Fitting a nanobody to a helical face of a Moraxella DUF4298 protein

A helical surface that mixes aromatic and aliphatic side chains with charged ones poses a double problem. A binder has to cover the greasy patches closely enough to exclude water, while giving a partner to any polar group it buries along the way. The target here, a DUF4298 domain-containing protein from Moraxella, presents such a surface, and the binder is a nanobody (VHH).

Target sequence: MQERINEIQELYRQWLKLNENSERILDELCQRQKIIKKLLAFYESDYRKFYDAIDGGASVDLTTKGEYSIMSEDALWNVFVEERELYEELEKLISPD

Starting nanobody: DVQLVESGGGVVQPGGSLRLSCVASGYTSDILGVGWYRQAPGKEREKVAHIFDNGFTAYADSAKGRFTISRDESKNTVYLQMNSLRPEDTAAYYCRALSRTRYKSYWGQGTLVTVSS

Folding the sequences together gives this model.
């Protein structure tokens, strides 16, 4: 009896520590959605015409801090793919078989 | 939801051509873009090409100059025209549609392409 209670008490303590971060997790998910909406809006408004202009020789500084340029041909596609994959993994956690 | 069905795979000699089709049905107005992927035996799946719903296209280096992705909106179909095929193009080919509003993607069942003499 004591050993089982001690085991469950430790699990509860671990959960309490994790639970302290719940609001931060939700805030991060909200921030991701805000960013994705802005990237989708850019795709819909400007992306193709800016890409075509740069490909045609327009003078634009595309330097980054180490990441791929958003104006590369795959960057937006990869963003949209990876965001969908994240939500697919989250769905698996919420609805395990 | 969206359902995707690929077709057009087969056996072809090196230097030959094939045209793959990806027919979408269901909530197709929600498709942001479609990508063609392939997976050879023992290899990881890789993107070959993609097309956004506004017509923007991009290709993997291995496909540039040989493959063309296109869309026929009236038929809800995305094509992959594969020319100058090589044995290393042998793989199962899959289409993937990205949902705009449902934060997921959909996959077809795949169509097999074999390039051999």
């Amino acid at each position: 009896m004591q050993e089982r209670i001690n085991e469950i008490q430790e699990l509860y303590r671990q959960w309490l520590k994790l639970n302290e971060n719940s609001e931060r997790i939700l805030d991060e998910l909200c921030q991701r959605q805000k960013i994705i909406k802005k990237l989708l809006a850019f795709y819909e408004s400007d992306y193709r015409k800016f890409y075509d202009a740069i490909d045609g020789g327009a003078s634009v500084d595309l330097t980054t801090k180490g990441e791929y340029s958003i104006m590369s041909e795959d960057a937006l596609w990869n963003v949209f793919v990876e965001e969908r994959e994240l939500y697919e993994e989250l769905e698996k956690l919420i609805s395990p078989d | 939801d969206v359902q995707l069905v690929e077709s057009g795979g087969g056996v072809v000699q090196p230097g030959g051509s094939l045209r793959l089709s990806c027919v979408a049905s269901g909530y197709t107005s929600d498709i942001l873009g479609v990508g063609w992927y392939r997976q050879a035996p023992g290899k990881e799946r890789e993107k070959v090409a993609h097309i956004f719903d506004n017509g923007f296209t991009a290709y993997a280096d291995s496909a540039k100059g040989r493959f063309t992705i296109s869309r026929d909106e009236s038929k809800n179909t995305v094509y992959l025209q594969m020319n100058s095929l090589r044995p290393e193009d042998t793989a199962a080919y899959y289409c993937r549609a990205l949902s705009r509003t449902r934060y997921k993607s959909y996959w077809g069942q795949g169509t097999l392409v074999t390039v051999s003499s």

Residues are numbered sequentially along each chain, so the nanobody positions follow no antibody numbering scheme. All structures and binding effects here are model predictions, and experiments might show something different.

Each design is made from, and compared with, the best one so far, called the parent. Edits are always in the nanobody, either in its framework or in its binding loops, CDR1, CDR2 and CDR3.

(1) With F52L and F56Y, both in CDR2, the nanobody is predicted to bind more weakly. In the parent, Phe52 lies against the target's Tyr43, Leu76, Trp77 and Phe80, whereas the smaller leucine reaches only Tyr43 and Trp77. Tyr56 keeps the old ring's contacts with target Tyr47, Arg48 and Tyr51 and adds a hydrogen bond to target Asp52. Poorer coverage of the hydrophobic patch by Leu52 is the likelier cause, though the paired edits cannot be separated. The starting design remains the parent.

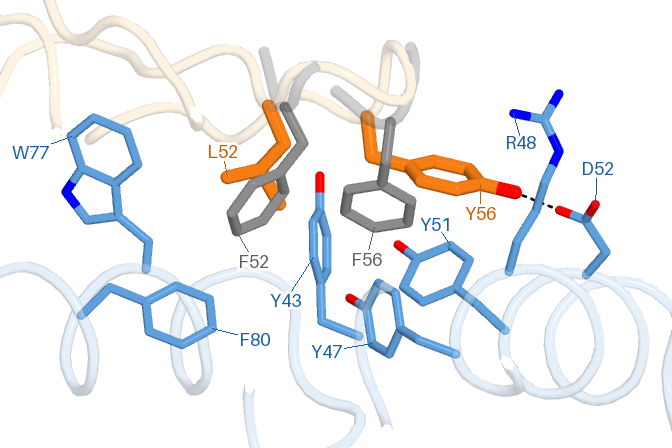
F52L and F56Y near target Tyr43, Tyr47, Arg48, Tyr51, Asp52, Trp77 and Phe80, with old side chains in gray, new ones in orange and target residues in blue. Throughout, dashed lines are the polar contacts of just the one model drawn; some don't hold up in repeat predictions, and the text doesn't count them.

(2) G33Y, in CDR1, is expected to reduce affinity sharply. The parent's Gly33 only grazes the target's Trp77, and with tyrosine there the complex can no longer be modelled with confidence. A glycine near an interface can look like spare room, but it may be what lets the partner approach so closely. A large ring probably does not fit here, and the edit is dropped.

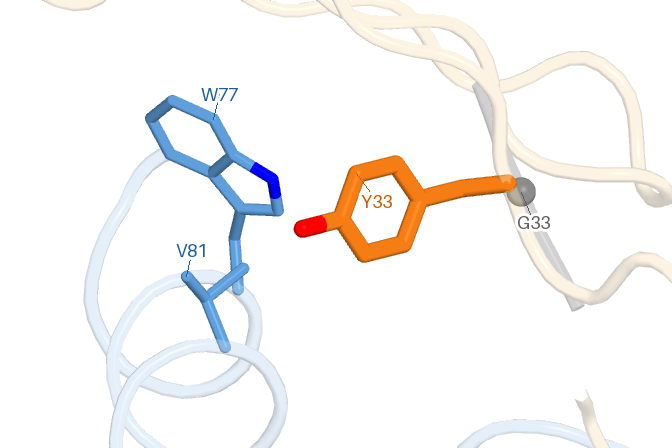
G33Y beside target Trp77 and Val81.

(3) Predicted affinity falls steeply with A58K in CDR2. Ala58 rests against the target's Glu73, with Asp74 nearby, so a lysine looks attractive on charge alone. Yet no reliable binding arrangement emerges for it. One reading is that the backbone sits too close to the target to accommodate a long side chain, whatever its charge. The parent keeps its alanine.

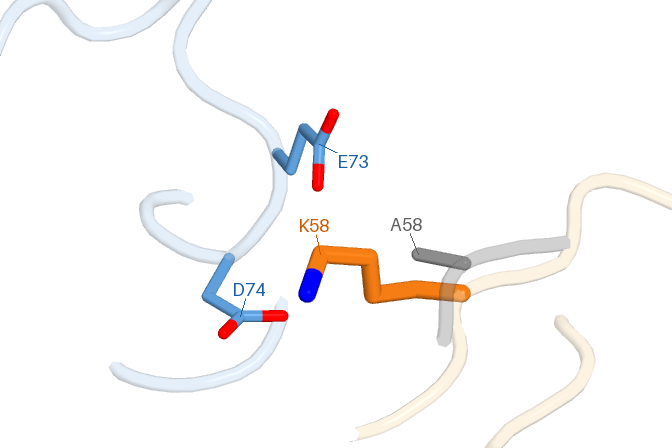
A58K beside target Glu73 and Asp74.

(4) V34I in CDR1 and I51F in CDR2 leave predicted binding essentially unchanged. Both positions make only glancing contact with the target's Trp77, before and after the edits. These side chains probably face the nanobody's own core, where extra hydrophobic bulk offers the target nothing new. Neither edit is carried forward.

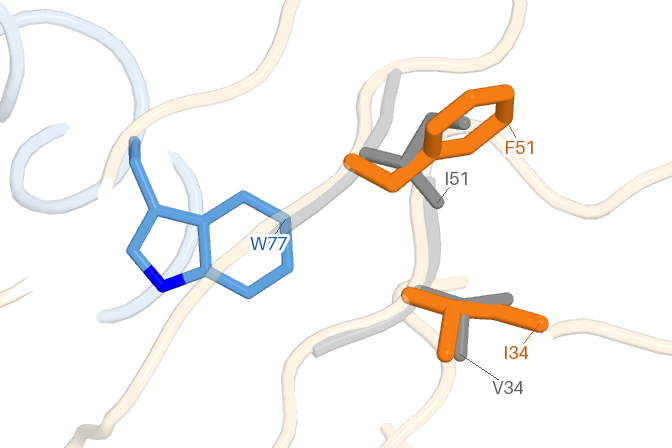
V34I and I51F, shown with target Trp77.

(5) The combination of V34M in CDR1 and S105R in CDR3 is expected to hurt badly. In the parent, Val34 hardly meets the target, while Ser105 hydrogen bonds to target Glu88 through both its backbone and its hydroxyl. The variant has no dependable modelled complex, so there are no new contacts to inspect. Methionine might disturb the core, or arginine might crowd the end of CDR3 despite its favorable charge. Both edits are discarded.

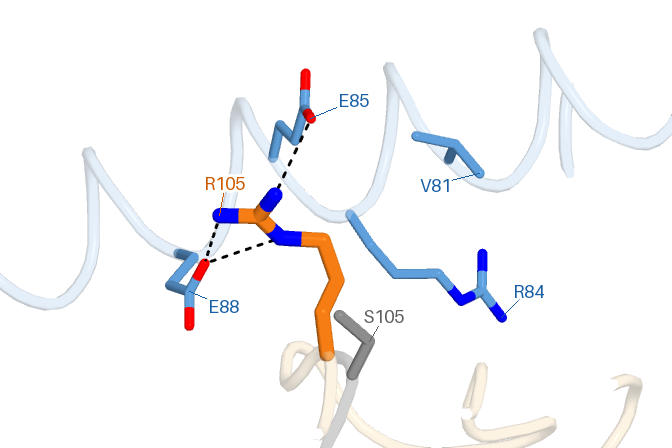
S105R near target Val81, Arg84, Glu85 and Glu88.

(6) Predicted binding is reduced by L32I in CDR1 together with F52W in CDR2. Leu32 nestles among the target's Leu40, Tyr43 and Phe80, but isoleucine, which branches closer to the backbone, retains only Tyr43. Trp52 keeps all the phenylalanine's partners and adds target Tyr47. Farther away, the nanobody's Arg100 loses a backbone hydrogen bond to target Arg84. The loss around position 32 may outweigh the wider reach of tryptophan, or the larger ring may itself shift the fit. The parent stands.

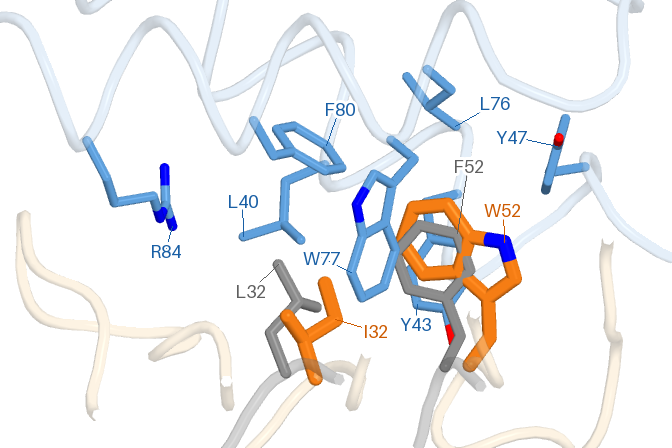
L32I and F52W among target Leu40, Tyr43, Tyr47, Leu76, Trp77, Phe80 and Arg84.

(7) A design carrying D53F in CDR2 and L98I in CDR3 is predicted to bind more weakly. Asp53 hydrogen bonds to the target's Tyr43 through its side chain and backbone, and phenylalanine makes no lasting contact in its place. The nanobody's Asn54 also loses its backbone bond to Tyr43, and its Lys64 loses a salt bridge to target Glu73. Ile98 still touches target Trp77 and Val81, as leucine does. This pattern points toward the disrupted polar contacts around CDR2, without clearing L98I. Neither edit is kept.

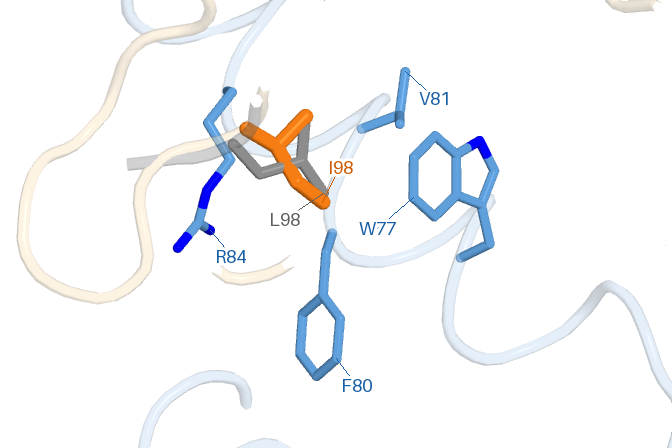
L98I near target Trp77, Phe80, Val81 and Arg84.

(8) G35L in CDR1, paired with F56Y in CDR2, is expected to reduce affinity greatly. The parent's Gly35 sits at the fringe of target Trp77, and its Phe56 lies along target Tyr47, Arg48 and Tyr51. The variant cannot be placed on the target with confidence. Since Tyr56 is compatible with a defined complex in design 1, suspicion falls on Leu35, which may take up space that Trp77 needs. The parent is retained.

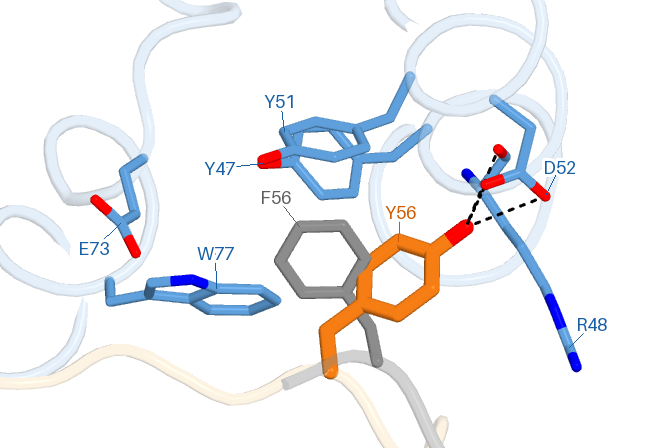
F56Y near target Tyr47, Arg48, Tyr51, Asp52, Glu73 and Trp77.

(9) F56N, alone in CDR2, leaves predicted affinity about where it was. Asparagine keeps contact with the target's Tyr47 but gives up Arg48 and Tyr51, while the nanobody's Phe52 now reaches Tyr47 as well. That adjustment may compensate, or the ring at 56 may contribute less than its contacts suggest. With no clear gain, Phe56 stays.

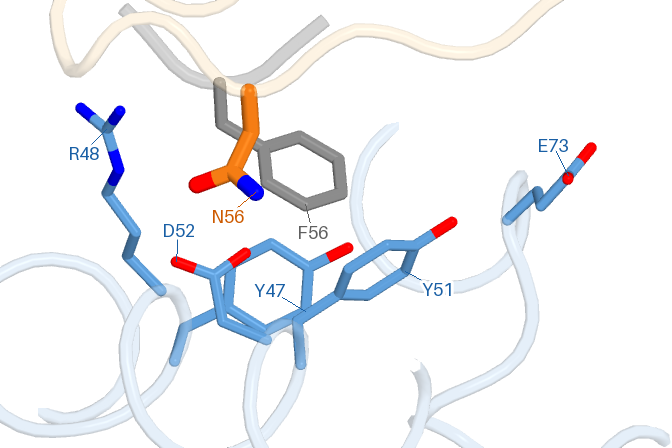
F56N near target Tyr47, Arg48, Tyr51, Asp52 and Glu73.

(10) With A58G in CDR2 and Y103R in CDR3, predicted affinity rises. Gly58 has only slight contact with the target's Glu73 and Asp74, but its neighbors engage: the nanobody's His50 hydrogen bonds to the backbone of Glu73, and the backbone of its Tyr59 also bonds to that residue. Removing the methyl group may allow a closer approach, which would fit the result with lysine in design 3. Arg103 preserves the tyrosine's contact with target Tyr87 and adds a hydrogen bond to target Gln33, as suits a long side chain with a polar tip. Elsewhere, the nanobody's Leu98 gains contact with target Arg84, and its Asp53 loses a backbone bond to Tyr43. Either edit could supply the benefit, and both pass into the new parent.

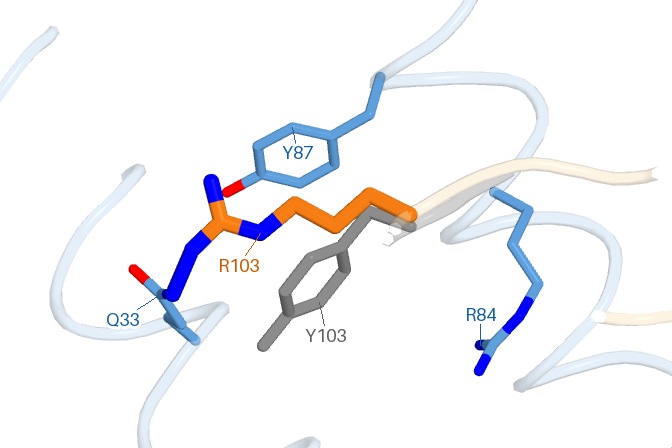
Y103R near target Gln33, Arg84 and Tyr87.

(11) T28V in CDR1 and S99T in CDR3 are together expected to enhance affinity. Position 28 has no persistent contact with the target in either form, and Thr99 makes the same backbone hydrogen bond to target Arg84 as serine. The contacts therefore do not explain the gain. An effect on loop shape is possible, since threonine restricts the backbone more than serine does, but that is conjecture. This design becomes the parent.

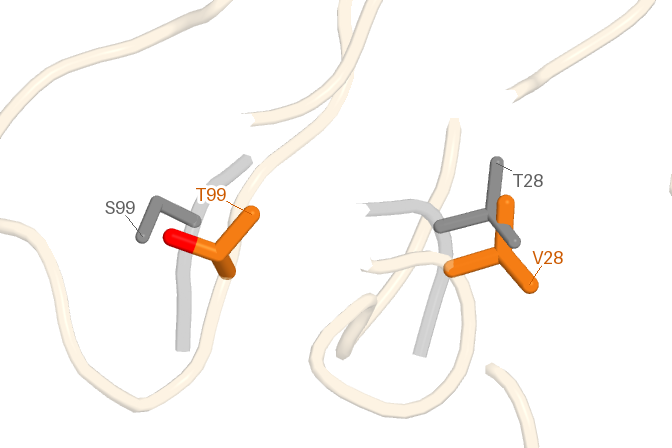
T28V and S99T, with no target residue close enough to be drawn.

(12) Predicted binding is improved by N54G in CDR2. The parent's Asn54 touches and hydrogen bonds to the target's Tyr43, and its backbone bonds to Tyr43 and Arg48. Glycine gives up the side-chain interactions but preserves those of the backbone, and the nanobody's Phe56 now reaches Tyr43. Glycine readily adopts backbone angles that strain most residues, so it may relax this turn or make room for the neighboring ring. The edit stands alone and can take the credit, and Gly54 joins the parent.

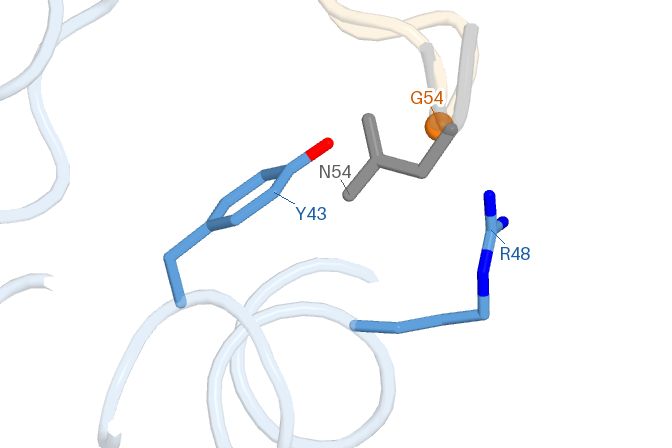
N54G beside target Tyr43 and Arg48.

(13) The CDR3 pair R96K and R100E is expected to hurt. Lys96 maintains the salt bridge to the target's Glu85 but loses the arginine's contact with Val81. At position 100, a salt bridge to target Glu44 gives way to a glutamate that touches Leu40 and puts negative charge next to Glu44. The nanobody's Lys104 also loses contact with target Glu88. Turning attraction into repulsion is the most plausible cause, although the shorter side chain at 96 may contribute. Both arginines stay.

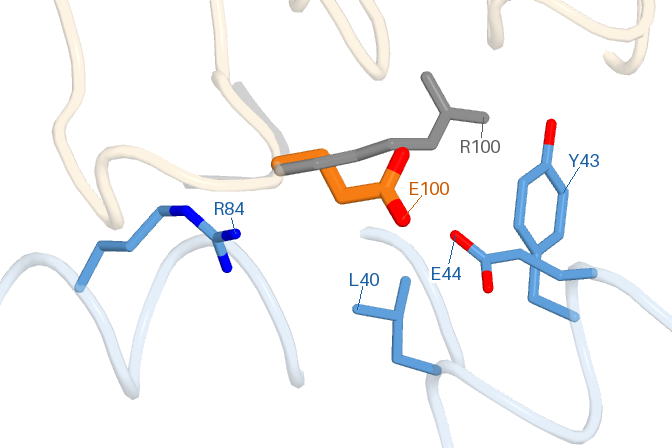
R100E near target Leu40, Tyr43, Glu44 and Arg84.

(14) With G33R in CDR1 and F52L in CDR2, the nanobody is predicted to bind far more weakly. The parent's Gly33 skirts target Trp77, its Phe52 covers the hydrophobic patch from Tyr43 to Phe80, and the variant yields no trustworthy complex. Leu52 still allows one in design 1, whereas tyrosine at 33 is enough to abolish it in design 2. Crowding at 33 is thus the stronger suspect, perhaps compounded by the smaller side chain at 52. The edits are set aside.

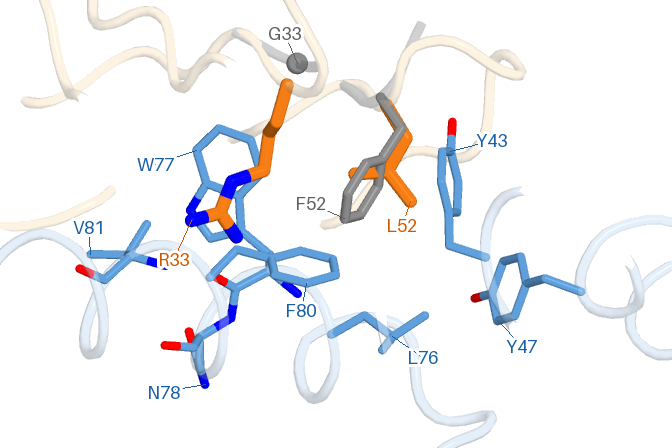
G33R and F52L, with the variant laid onto the earlier design's pose, among target Tyr43, Tyr47, Leu76, Trp77, Asn78, Phe80 and Val81.

(15) S105G, in CDR3, is expected to reduce affinity. In this parent, Ser105 bonds to the target's Glu88 through its backbone only, and glycine preserves that bond. The changes fall on its neighbors: Lys104 loses contact with Glu88, while Arg102 gains a backbone hydrogen bond to target Arg84. The contacts give no clear explanation, but glycine may leave this end of the loop too flexible. Ser105 is retained.

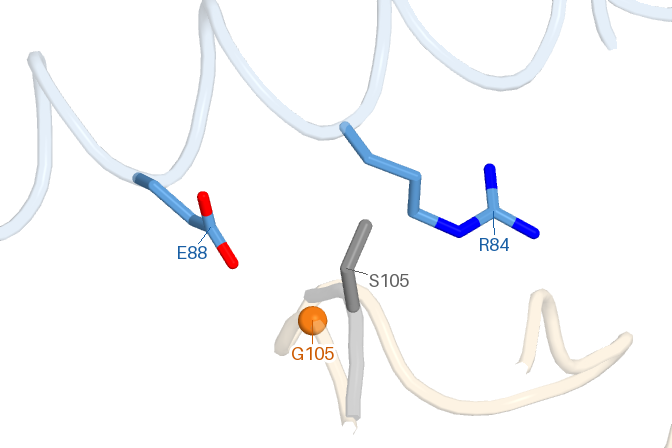
S105G near target Arg84 and Glu88.

(16) Predicted affinity falls when F56W in CDR2 is combined with R103L in CDR3. Trp56 meets the same target residues as phenylalanine, namely Tyr43, Tyr47, Arg48 and Tyr51. Leu103 gives up the hydrogen bond to target Gln33 and the contact with Tyr87, settling against Phe80 instead. Other CDR3 contacts also disappear: Leu98 with target Val81, Thr99 with Arg84 and Lys104 with Glu88. This suggests that Leu103 unsettles the loop, though a cost from tryptophan is not excluded. The parent is unchanged.

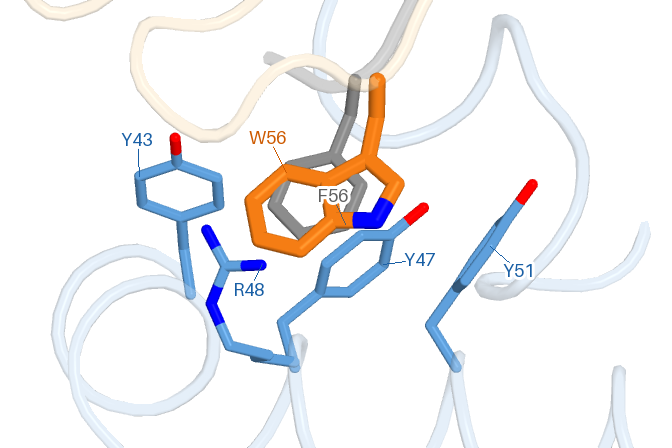
F56W against target Tyr43, Tyr47, Arg48 and Tyr51.

(17) G35Q, in CDR1, is expected to reduce affinity severely. Where glycine only brushes the target's Trp77, glutamine presses against it and forms a hydrogen bond. However, the nanobody's Tyr37 loses its own hydrogen bond to Trp77, His50 loses its bond to the backbone of target Glu73, and Arg96 comes away from target Val81. New links from Arg96 to target Glu88 and from the backbone of Arg102 to target Arg84 evidently do not compensate. As suspected for leucine in design 8, a side chain here seems to intrude on the space around Trp77, so Gly35 stays.

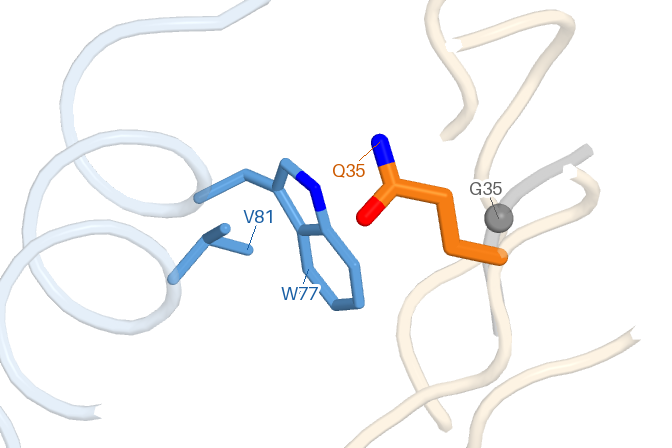
G35Q beside target Trp77 and Val81.

The best design overall is design 12, which carries T28V, N54G, A58G, S99T and Y103R. Its interface is modelled with confidence, and it is predicted to bind much more tightly than the starting nanobody.

Final nanobody: DVQLVESGGGVVQPGGSLRLSCVASGYVSDILGVGWYRQAPGKEREKVAHIFDGGFTGYADSAKGRFTISRDESKNTVYLQMNSLRPEDTAAYYCRALTRTRRKSYWGQGTLVTVSS

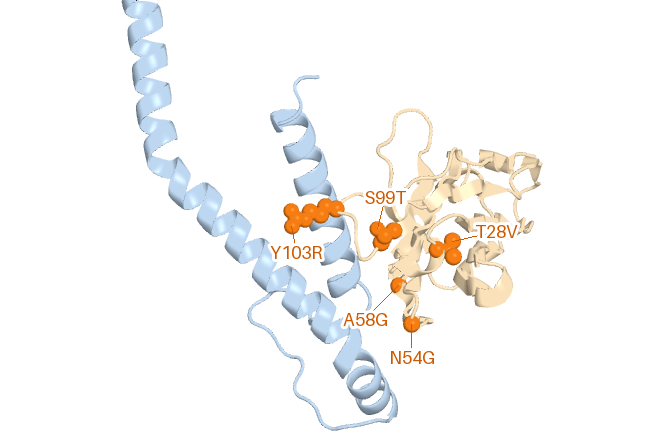
The whole final complex, with the target in pale blue, the nanobody in pale orange and the side chains that differ from the start as orange spheres.

For this target, the predictions favor a close hydrophobic fit around its Trp77, Tyr43 and Phe80. The nanobody supplies this with Leu32, Phe52 and Leu98, helped by His50 and a hydrogen bond from framework Tyr37. Designs that reshape those first three side chains all fare worse, although each carries another edit. Glycine is favored at nanobody positions 33 and 35, apparently to leave room for Trp77, and at 54, where the backbone bonds to target Tyr43 and Arg48. Position 58 appears best kept small, while 56 accepts either phenylalanine or asparagine.

Around that center, the predictions favor polar partners matched to the target. Nanobody Lys47, Lys64, Arg96 and Arg100 pair with target Asp74, Glu73, Glu85 and Glu44, respectively. Asp53 hydrogen bonds to target Tyr43, Arg103 spans target Gln33 and Tyr87, and the backbones of Thr99 and Ser105 hold target Arg84 and Glu88. The changes to avoid are bulk at 33 or 35, lysine at 58, glycine at 105 and, probably, negative charge at 100 or a hydrophobic replacement at 53 or 103. A new contact is expected to help here only if the surrounding fit can accommodate it.